Substitutions in an antibody Fv modelled against LYR motif-containing protein 2

The target is LYR motif-containing protein 2 from Pyroglyphidae.

Target sequence: MSRRRLQDNTLSLFHFIRRQRTLSLYRQFFRLIQKIDNKQQRMEIRNWIREEFYNMKHITDKELIDMNLTRGNNALKELENFLRQSHAFKD

Starting Fv, numbered sequentially along the heavy (H:) and light (L:) chains, whose prefixes distinguish its residues from the target's: VH: QVQLVQSGAEVKKPGSSVKVSCRASGGRSFFQSFSWVRQAPGQGLEWMGGIIPSFNLAHYAQKFQGRVTITADASTSTAYMELSSLRSEDTAVYYCARGKEPFHLFLFLRTDYFAYWGQGTLVTVSS VL: AIRMTQSPSSVSASVGDRVTITCRASQSIDDDFAWYQQKPGKAPKLLIYSASDLQSGVPSRFSGSGSGTDFTLTISSLQPEDFATYYCQQPDPNSVTFGPGTKVDIK

Here is the predicted structure of the unmutated complex.
């Protein structure tokens, strides 16, 4: 197998694994925002999360992609804390 | 360029309330905050709280919890700070400020560095 | 909330002097830290963010250093326009706090 074909397969596997991690993280954010009491706030924050993930999808730097996904669990905790401090959640 | 323009000076009696406005012009992002910082004569800077207008999510310094209400109208890019039960020690210049960068989910939600400031609104509380 | 202290409270200096101002946080804040300059009758101006990063348009004679709890602002060669009060900030959006300020006066 030529070096070019091996690199192409590695890039495809890289993107597949990152896509699955991204989808898992995306679902976790959506579960979090379902706790938000106000419908309008929930919708606006959902739209923001979609935009942030869409912007991440256009990043081609492998190290930046991995950094964003690794940061994803911290970002989930940070957003939860931010929303809790704002008293956004249902009681 | 972001510019912040505040409402004019006010003279208030003790026990009343004041509402200061801050309108932003120029670049805008979904998660750019407005913050309110006051400064009594001859004193330092004191953060009161902030809001993310797109979400109507407000945060308050513990000292002002219960007396301050921060709101925003995203359609006019305007934030408001209302301080109730005014006392003479509330005499200060009230500034609005905005962060250097909008909050980004995957970069940081940790810091709000105030790169943009309004001109200040003097509120005088006297009998 | 994180308490910020500054030293000195004031300093008298001449044009051309090297001026050093320190700020201490009551707990570690890594490099999440800023310096502001304020002249009488004016709003504060951001000088340095992330402890050591110079804000756009700020002269290179200003520099910041530190991490953890101890932070320093240095003006390498004081200019007439640098006579002002300088404030440090810890920038947590849930609980922003400023230091009490350091006034830099003409000698």
């Amino acid at each position: 197998m030529s070096r070019r074909r091996l690199q192409d397969n590695t890039l495809s596997l890289f993107h597949f694994i990152r896509r699955q991690r991204t989808l898992s993280l995306y679902r976790q954010f959506f579960r979090l925002i379902q706790k938000i009491d106000n419908k309008q706030q929930r919708m606006e924050i959902r739209n923001w999360i979609r935009e942030e993930f869409y912007n991440m999808k256009h990043i081609t730097d492998k190290e930046l992609i991995d950094m964003n996904l690794t940061r994803g669990n911290n970002a989930l905790k940070e957003l939860e804390n931010f929303l809790r401090q704002s008293h956004a959640f249902k009681d | 360029q972001v510019q912040l323009v505040q409402s004019g000076a006010e003279v208030k009696k003790p026990g009343s309330s004041v509402k200061v406005s801050c309108r932003a012009s120029g670049g805008r992002s979904f998660f750019q905050s407005f913050s309110w910082v006051r400064q009594a004569p001859g004193q330092g800077l004191e953060w009161m709280g902030g809001i993310i207008p797109s979400f109507n999510l407000a945060h308050y310094a513990q000292k002002f919890q219960g007396r301050v209400t921060i709101t925003a109208d995203a359609s006019t890019s305007t934030a408001y700070m209302e301080l109730s039960s005014l006392r003479s020690e509330d005499t200060a210049v009230y500034y609005c400020a905005r962060g250097k960068e909008p909050f980004h989910l995957f970069l940081f939600l940790r810091t709000d560095y105030f790169a943009y400031w309004g001109q200040g609104t003097l509120v005088t509380v006297s009998s | 909330a994180i308490r910020m202290t500054q030293s000195p409270s004031s300093v008298s200096a001449s044009v051309g002097d090297r001026v050093t101002i320190t700020c201490r946080a009551s707990q570690s804040i890594d490099d999440d830290f800023a310096w502001y300059q304020q002249k009488p009758g004016k709003a504060p101006k951001l000088l340095i963010y992330s402890a050591s990063d110079l804000q756009s348009g700020v002269p290179s004679r200003f520099s910041g250093s530190g991490s953890g709890t101890d932070f320093t602002l240095t003006i390498s060669s004081l200019q007439p326009e640098d006579f002002a009060t300088y404030y440090c900030q810890q920038p947590d959006p849930n609980s922003v706090t400023f230091g009490p300020g350091t006034k830099v006066d003409i000698k």

All structures and outcomes are computed predictions, and none has been confirmed by experiment.

1. The first trial substitutes F to D at position H:106, where the CDR-H3 ring lies against E52, F53, M56 and N68, and N to L at L:94, which contacts F82 and Q85. The variant is predicted to bind far worse and yields no reliable pose. A carboxylate probably suits neither the nonpolar patch nor the neighbouring E52.

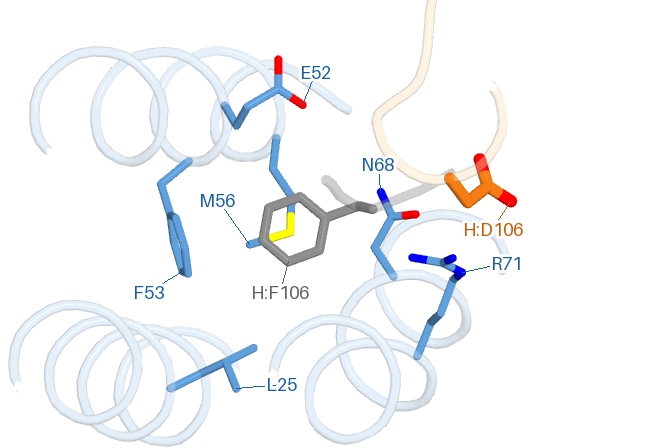
H:F106D overlaid on the parent pose near E52, F53 and M56, with the old side chain gray, the new one orange and target residues blue. The close-ups each come from a single predicted structure, whose polar contacts are dashed; the discussion ignores those that don't recur across predictions.

2. F to R at H:31 replaces a CDR-H1 ring resting on W48, while P to I at L:93 replaces a proline grazing F82. The pair is predicted to strengthen binding and gives the new parent sequence. Arginine keeps the W48 contact and adds a salt bridge to E51, and isoleucine packs against F82. Either gain could be responsible.

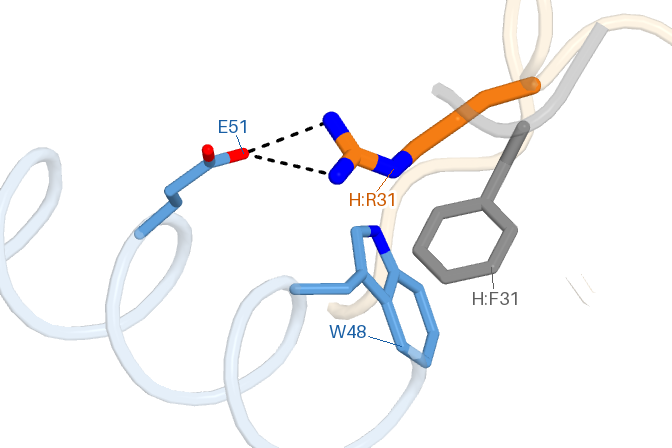
H:F31R with W48 and E51.

3. I to V at H:52 and L to N at H:57 alter CDR-H2 residues that both touch F82, with H:L57 also reaching Q41. Predicted binding is far worse, with no dependable pose. Smaller or more polar side chains may leave F82 poorly covered.

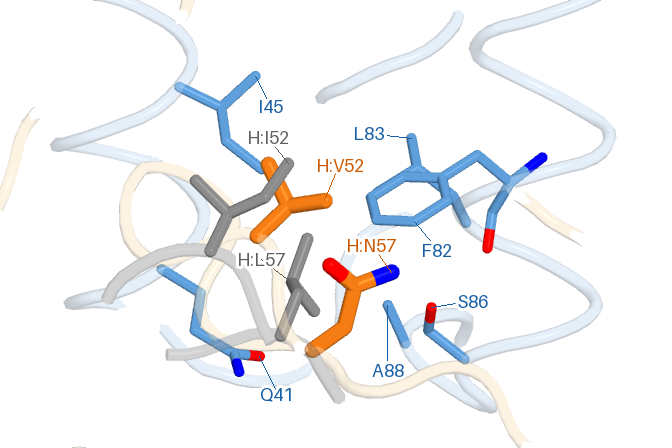
H:L57N and H:I52V overlaid on the parent pose near Q41, F82 and L83.

4. This trial combines R to H at H:31, which engages W48 and E51; S to A at H:54, which brushes E44; and F to Y at H:106, which contacts E52, F53, M56, N68, R71 and G72. The model predicts weaker binding. Histidine loses the salt bridge and tyrosine leaves E52 and F53, both plausible costs, while alanine changes little.

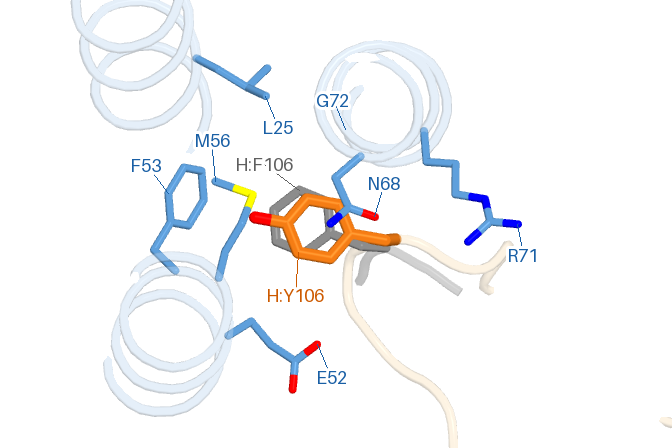
H:F106Y with E52, F53, M56, N68 and R71.

5. L to Q at H:57, beside Q41 and F82, accompanies L to K at H:105, which sits among F29, W48, E52, F53 and A75. The result is predicted to bind far worse and cannot be placed with confidence. Making both hydrophobic contacts polar at once is a likely cause.

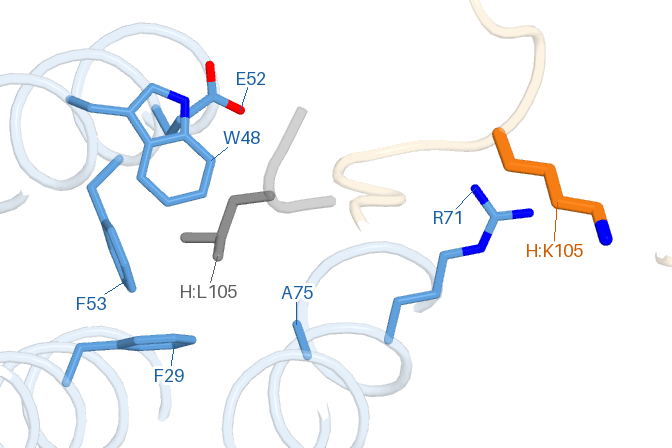
H:L105K overlaid on the parent pose near F29, W48, E52 and F53.

6. F to N at H:55 replaces a ring lying on E44, I45 and W48, and F to L at H:106 replaces the ring beside F53 and M56. Together they are predicted to weaken binding. Asparagine retains a backbone hydrogen bond to Q41 but misses W48, while leucine gains F29 but gives up N68, R71 and G72. Reduced aromatic surface may explain the decline.

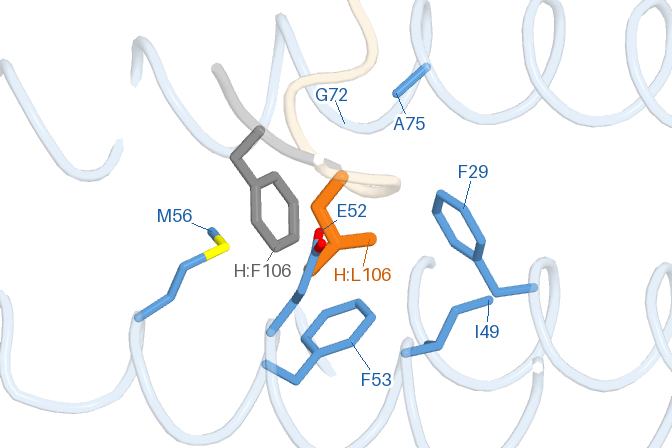
H:F106L with F29, E52, F53 and M56.

7. The substitutions are A to S at H:58, whose backbone hydrogen-bonds to S86, and L to F at H:105, which adjoins W48 and F53 and bonds to E52 through its backbone. This design is predicted to bind worse. Both hydrogen bonds disappear, and phenylalanine trades W48, F53 and A75 for I49 and L79, suggesting that its bulk displaces the loop.

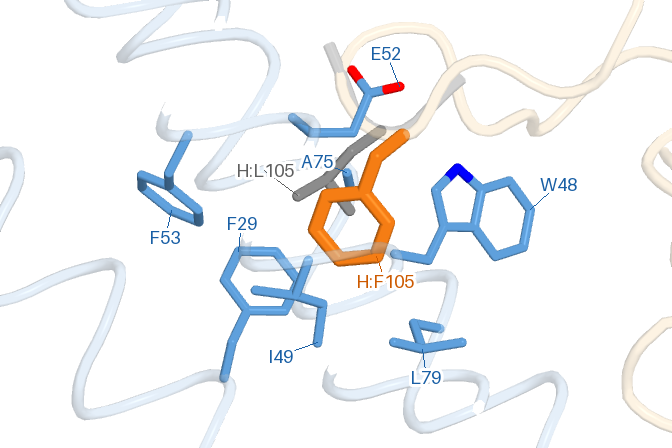
H:L105F with F29, W48, I49, E52 and L79.

8. F to I at H:55 and L to V at H:57 change the residues covering E44, I45, W48, Q41 and F82. Binding is predicted to weaken sharply, and no trustworthy pose emerges. Both replacements are nonpolar, so reach or shape probably matters here too.

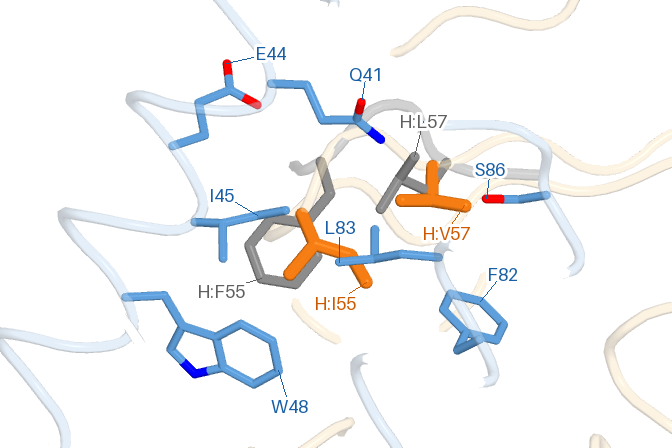
H:F55I and H:L57V with I45, W48 and F82.

9. Three substitutions come together: R to L at H:110, which touches E78; D to I at H:112, which has no consistent contact; and N to S at L:94, beside F82 and Q85. The variant is predicted to bind better and becomes the parent sequence. Leucine meets W48, A75, E78 and L79, isoleucine stays clear of the target, and serine touches only lightly. H:H104 switches its hydrogen bond from E52 to R71, and H:L105 leaves F29 and W48 for N55. Added hydrophobic packing may help, but the effects cannot be separated.

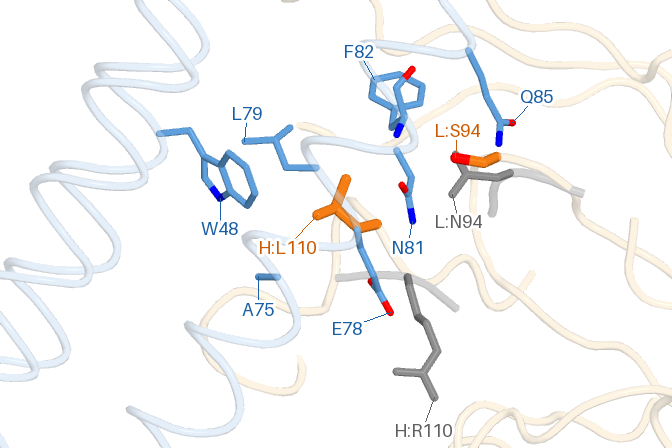
H:R110L and L:N94S with W48, A75, L79, F82 and Q85.

10. F to W at H:106, now among F29, E52, F53, G72 and A75, is paired with L to M at H:107, which rests on R71. Predicted binding strengthens, and both are carried forward. Tryptophan adds W48, R71 and a hydrogen bond to the N68 backbone, whereas methionine makes no lasting contact. The larger ring probably fills the space between these helical segments more completely.

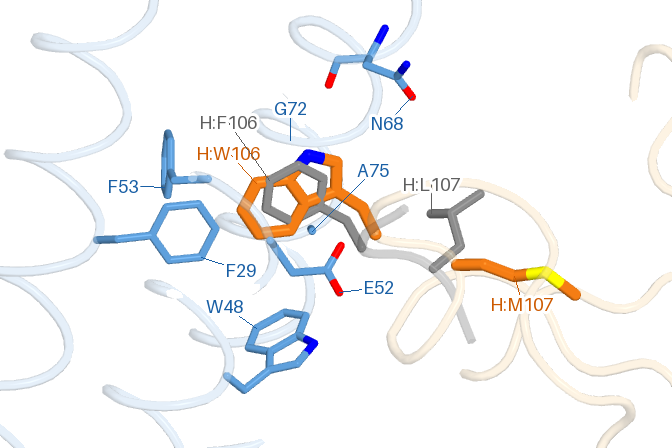
H:F106W and H:L107M with F29, W48, F53 and N68.

11. R to S at H:31, the partner of W48 and E51, joins L to Y at H:110, now against R71, N74 and A75. The variant is predicted to bind far worse, in a shifted pose. Serine loses the salt bridge and only skims W48, and tyrosine finds no stable contact, so two anchors appear to fail together.

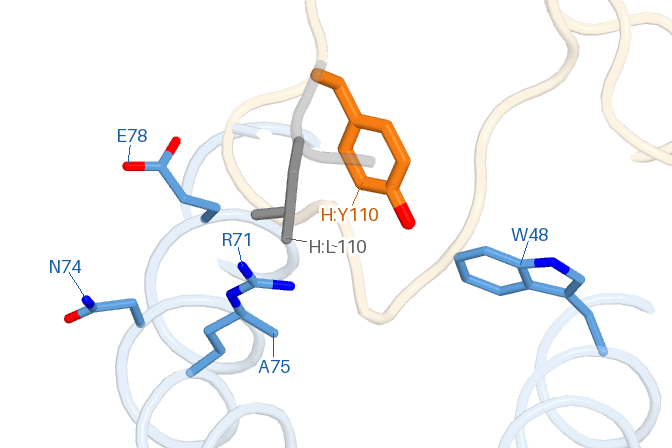
H:L110Y with R71, N74 and A75.

12. F to L at H:55 replaces the ring on I45 and W48, and H to L at H:104 replaces a hydrogen-bond partner of R71. The prediction is much weaker binding, without a credible pose. Leucine supplies neither an aromatic face nor a side-chain hydrogen bond, and either loss could matter.

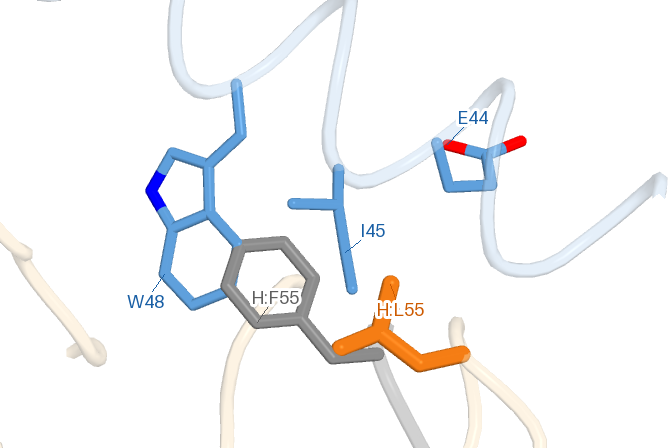
H:F55L with E44, I45 and W48.

13. L to R at H:105, now beside E52, N55, M56, I59 and N68, is combined with F to L at H:108, which touches W48. The pair is predicted to bind better and enters the parent sequence. Arginine forms a salt bridge with E52 and leucine keeps W48, although H:W106 loses its bond to N68. A positive charge plausibly fits because this position has moved to more polar surroundings since trial 5, where lysine also came with a change at H:57.

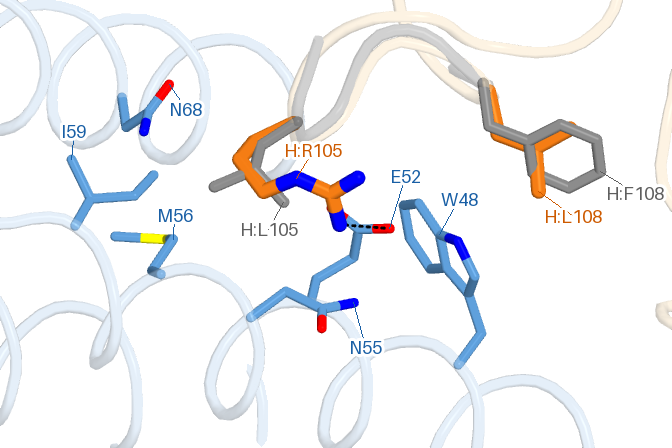
H:L105R and H:F108L with W48, E52, N55 and M56.

14. R to Y at H:31, against W48 and E51, is tried with A to L at H:58, which lightly touches F82 and S86. This is predicted to weaken binding greatly and leaves the pose unresolved. Tyrosine cannot form the salt bridge, and leucine may crowd the interface.

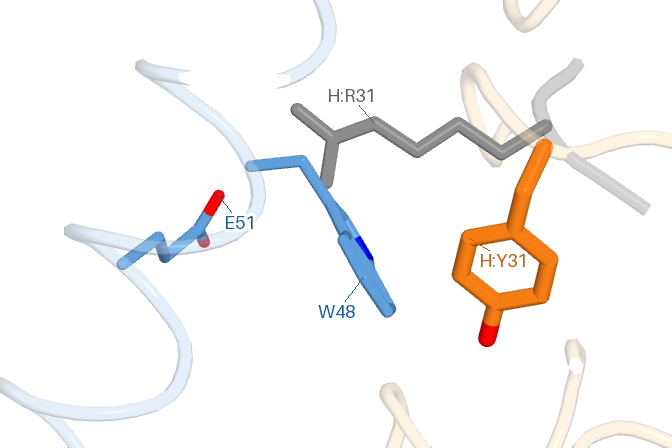
H:R31Y with W48 and E51.

15. R to L at H:105, the partner of E52, and W to F at H:106, which reaches from F29, W48 and I49 to A75, restore the starting residues. The variant is predicted to bind far worse. The salt bridge vanishes, phenylalanine misses W48, I49 and A75, and L:D32 approaches the like-charged E78. The paired reversal suggests that at least one of these larger residues matters.

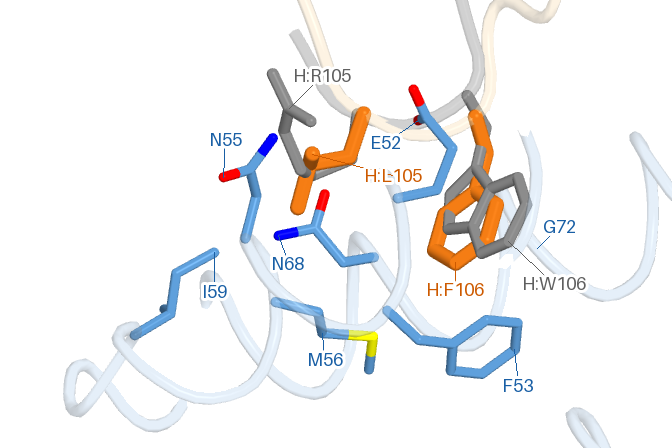
H:W106F and H:R105L with E52, F53, N55 and M56.

The best design, from trial 13, carries the substitutions of trials 2, 9, 10 and 13. Its modelled interface is confident, and it is predicted to bind far better than the starting Fv.

Final sequence: VH: QVQLVQSGAEVKKPGSSVKVSCRASGGRSFRQSFSWVRQAPGQGLEWMGGIIPSFNLAHYAQKFQGRVTITADASTSTAYMELSSLRSEDTAVYYCARGKEPFHRWMLLLTIYFAYWGQGTLVTVSS VL: AIRMTQSPSSVSASVGDRVTITCRASQSIDDDFAWYQQKPGKAPKLLIYSASDLQSGVPSRFSGSGSGTDFTLTISSLQPEDFATYYCQQPDISSVTFGPGTKVDIK

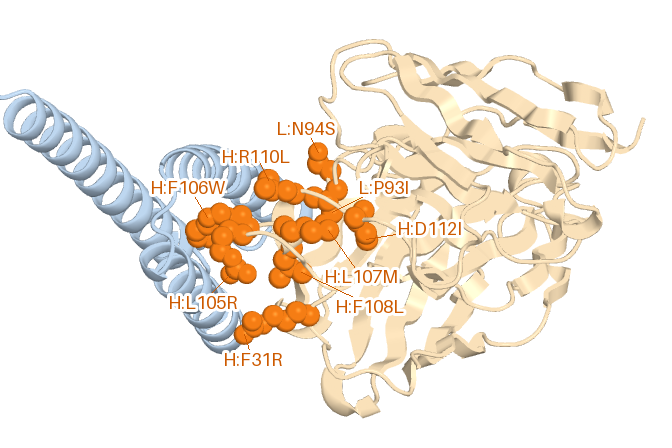
The final complex, with the target pale blue, the binder pale orange and side chains that differ from the start as orange spheres.

For this target, the predictions favor a hydrophobic centre with polar partners at its edge, although every trial changes several residues and individual roles remain inferred. The centre wants tryptophan at H:106 against F29, W48 and F53, phenylalanine at H:55 on I45 and W48, and leucines at H:108 to H:110 along W48, A75 and L79. H:L57 and L:I93 cover F82. At the edge, arginines at H:31 and H:105 pair with E51 and E52, and H:H104 hydrogen-bonds to R71. The predictions argue against losing those salt bridges, making H:55 or H:57 smaller or more polar, placing an acid or a smaller side chain at H:106, and adding bulk at H:58 or a tyrosine at H:110.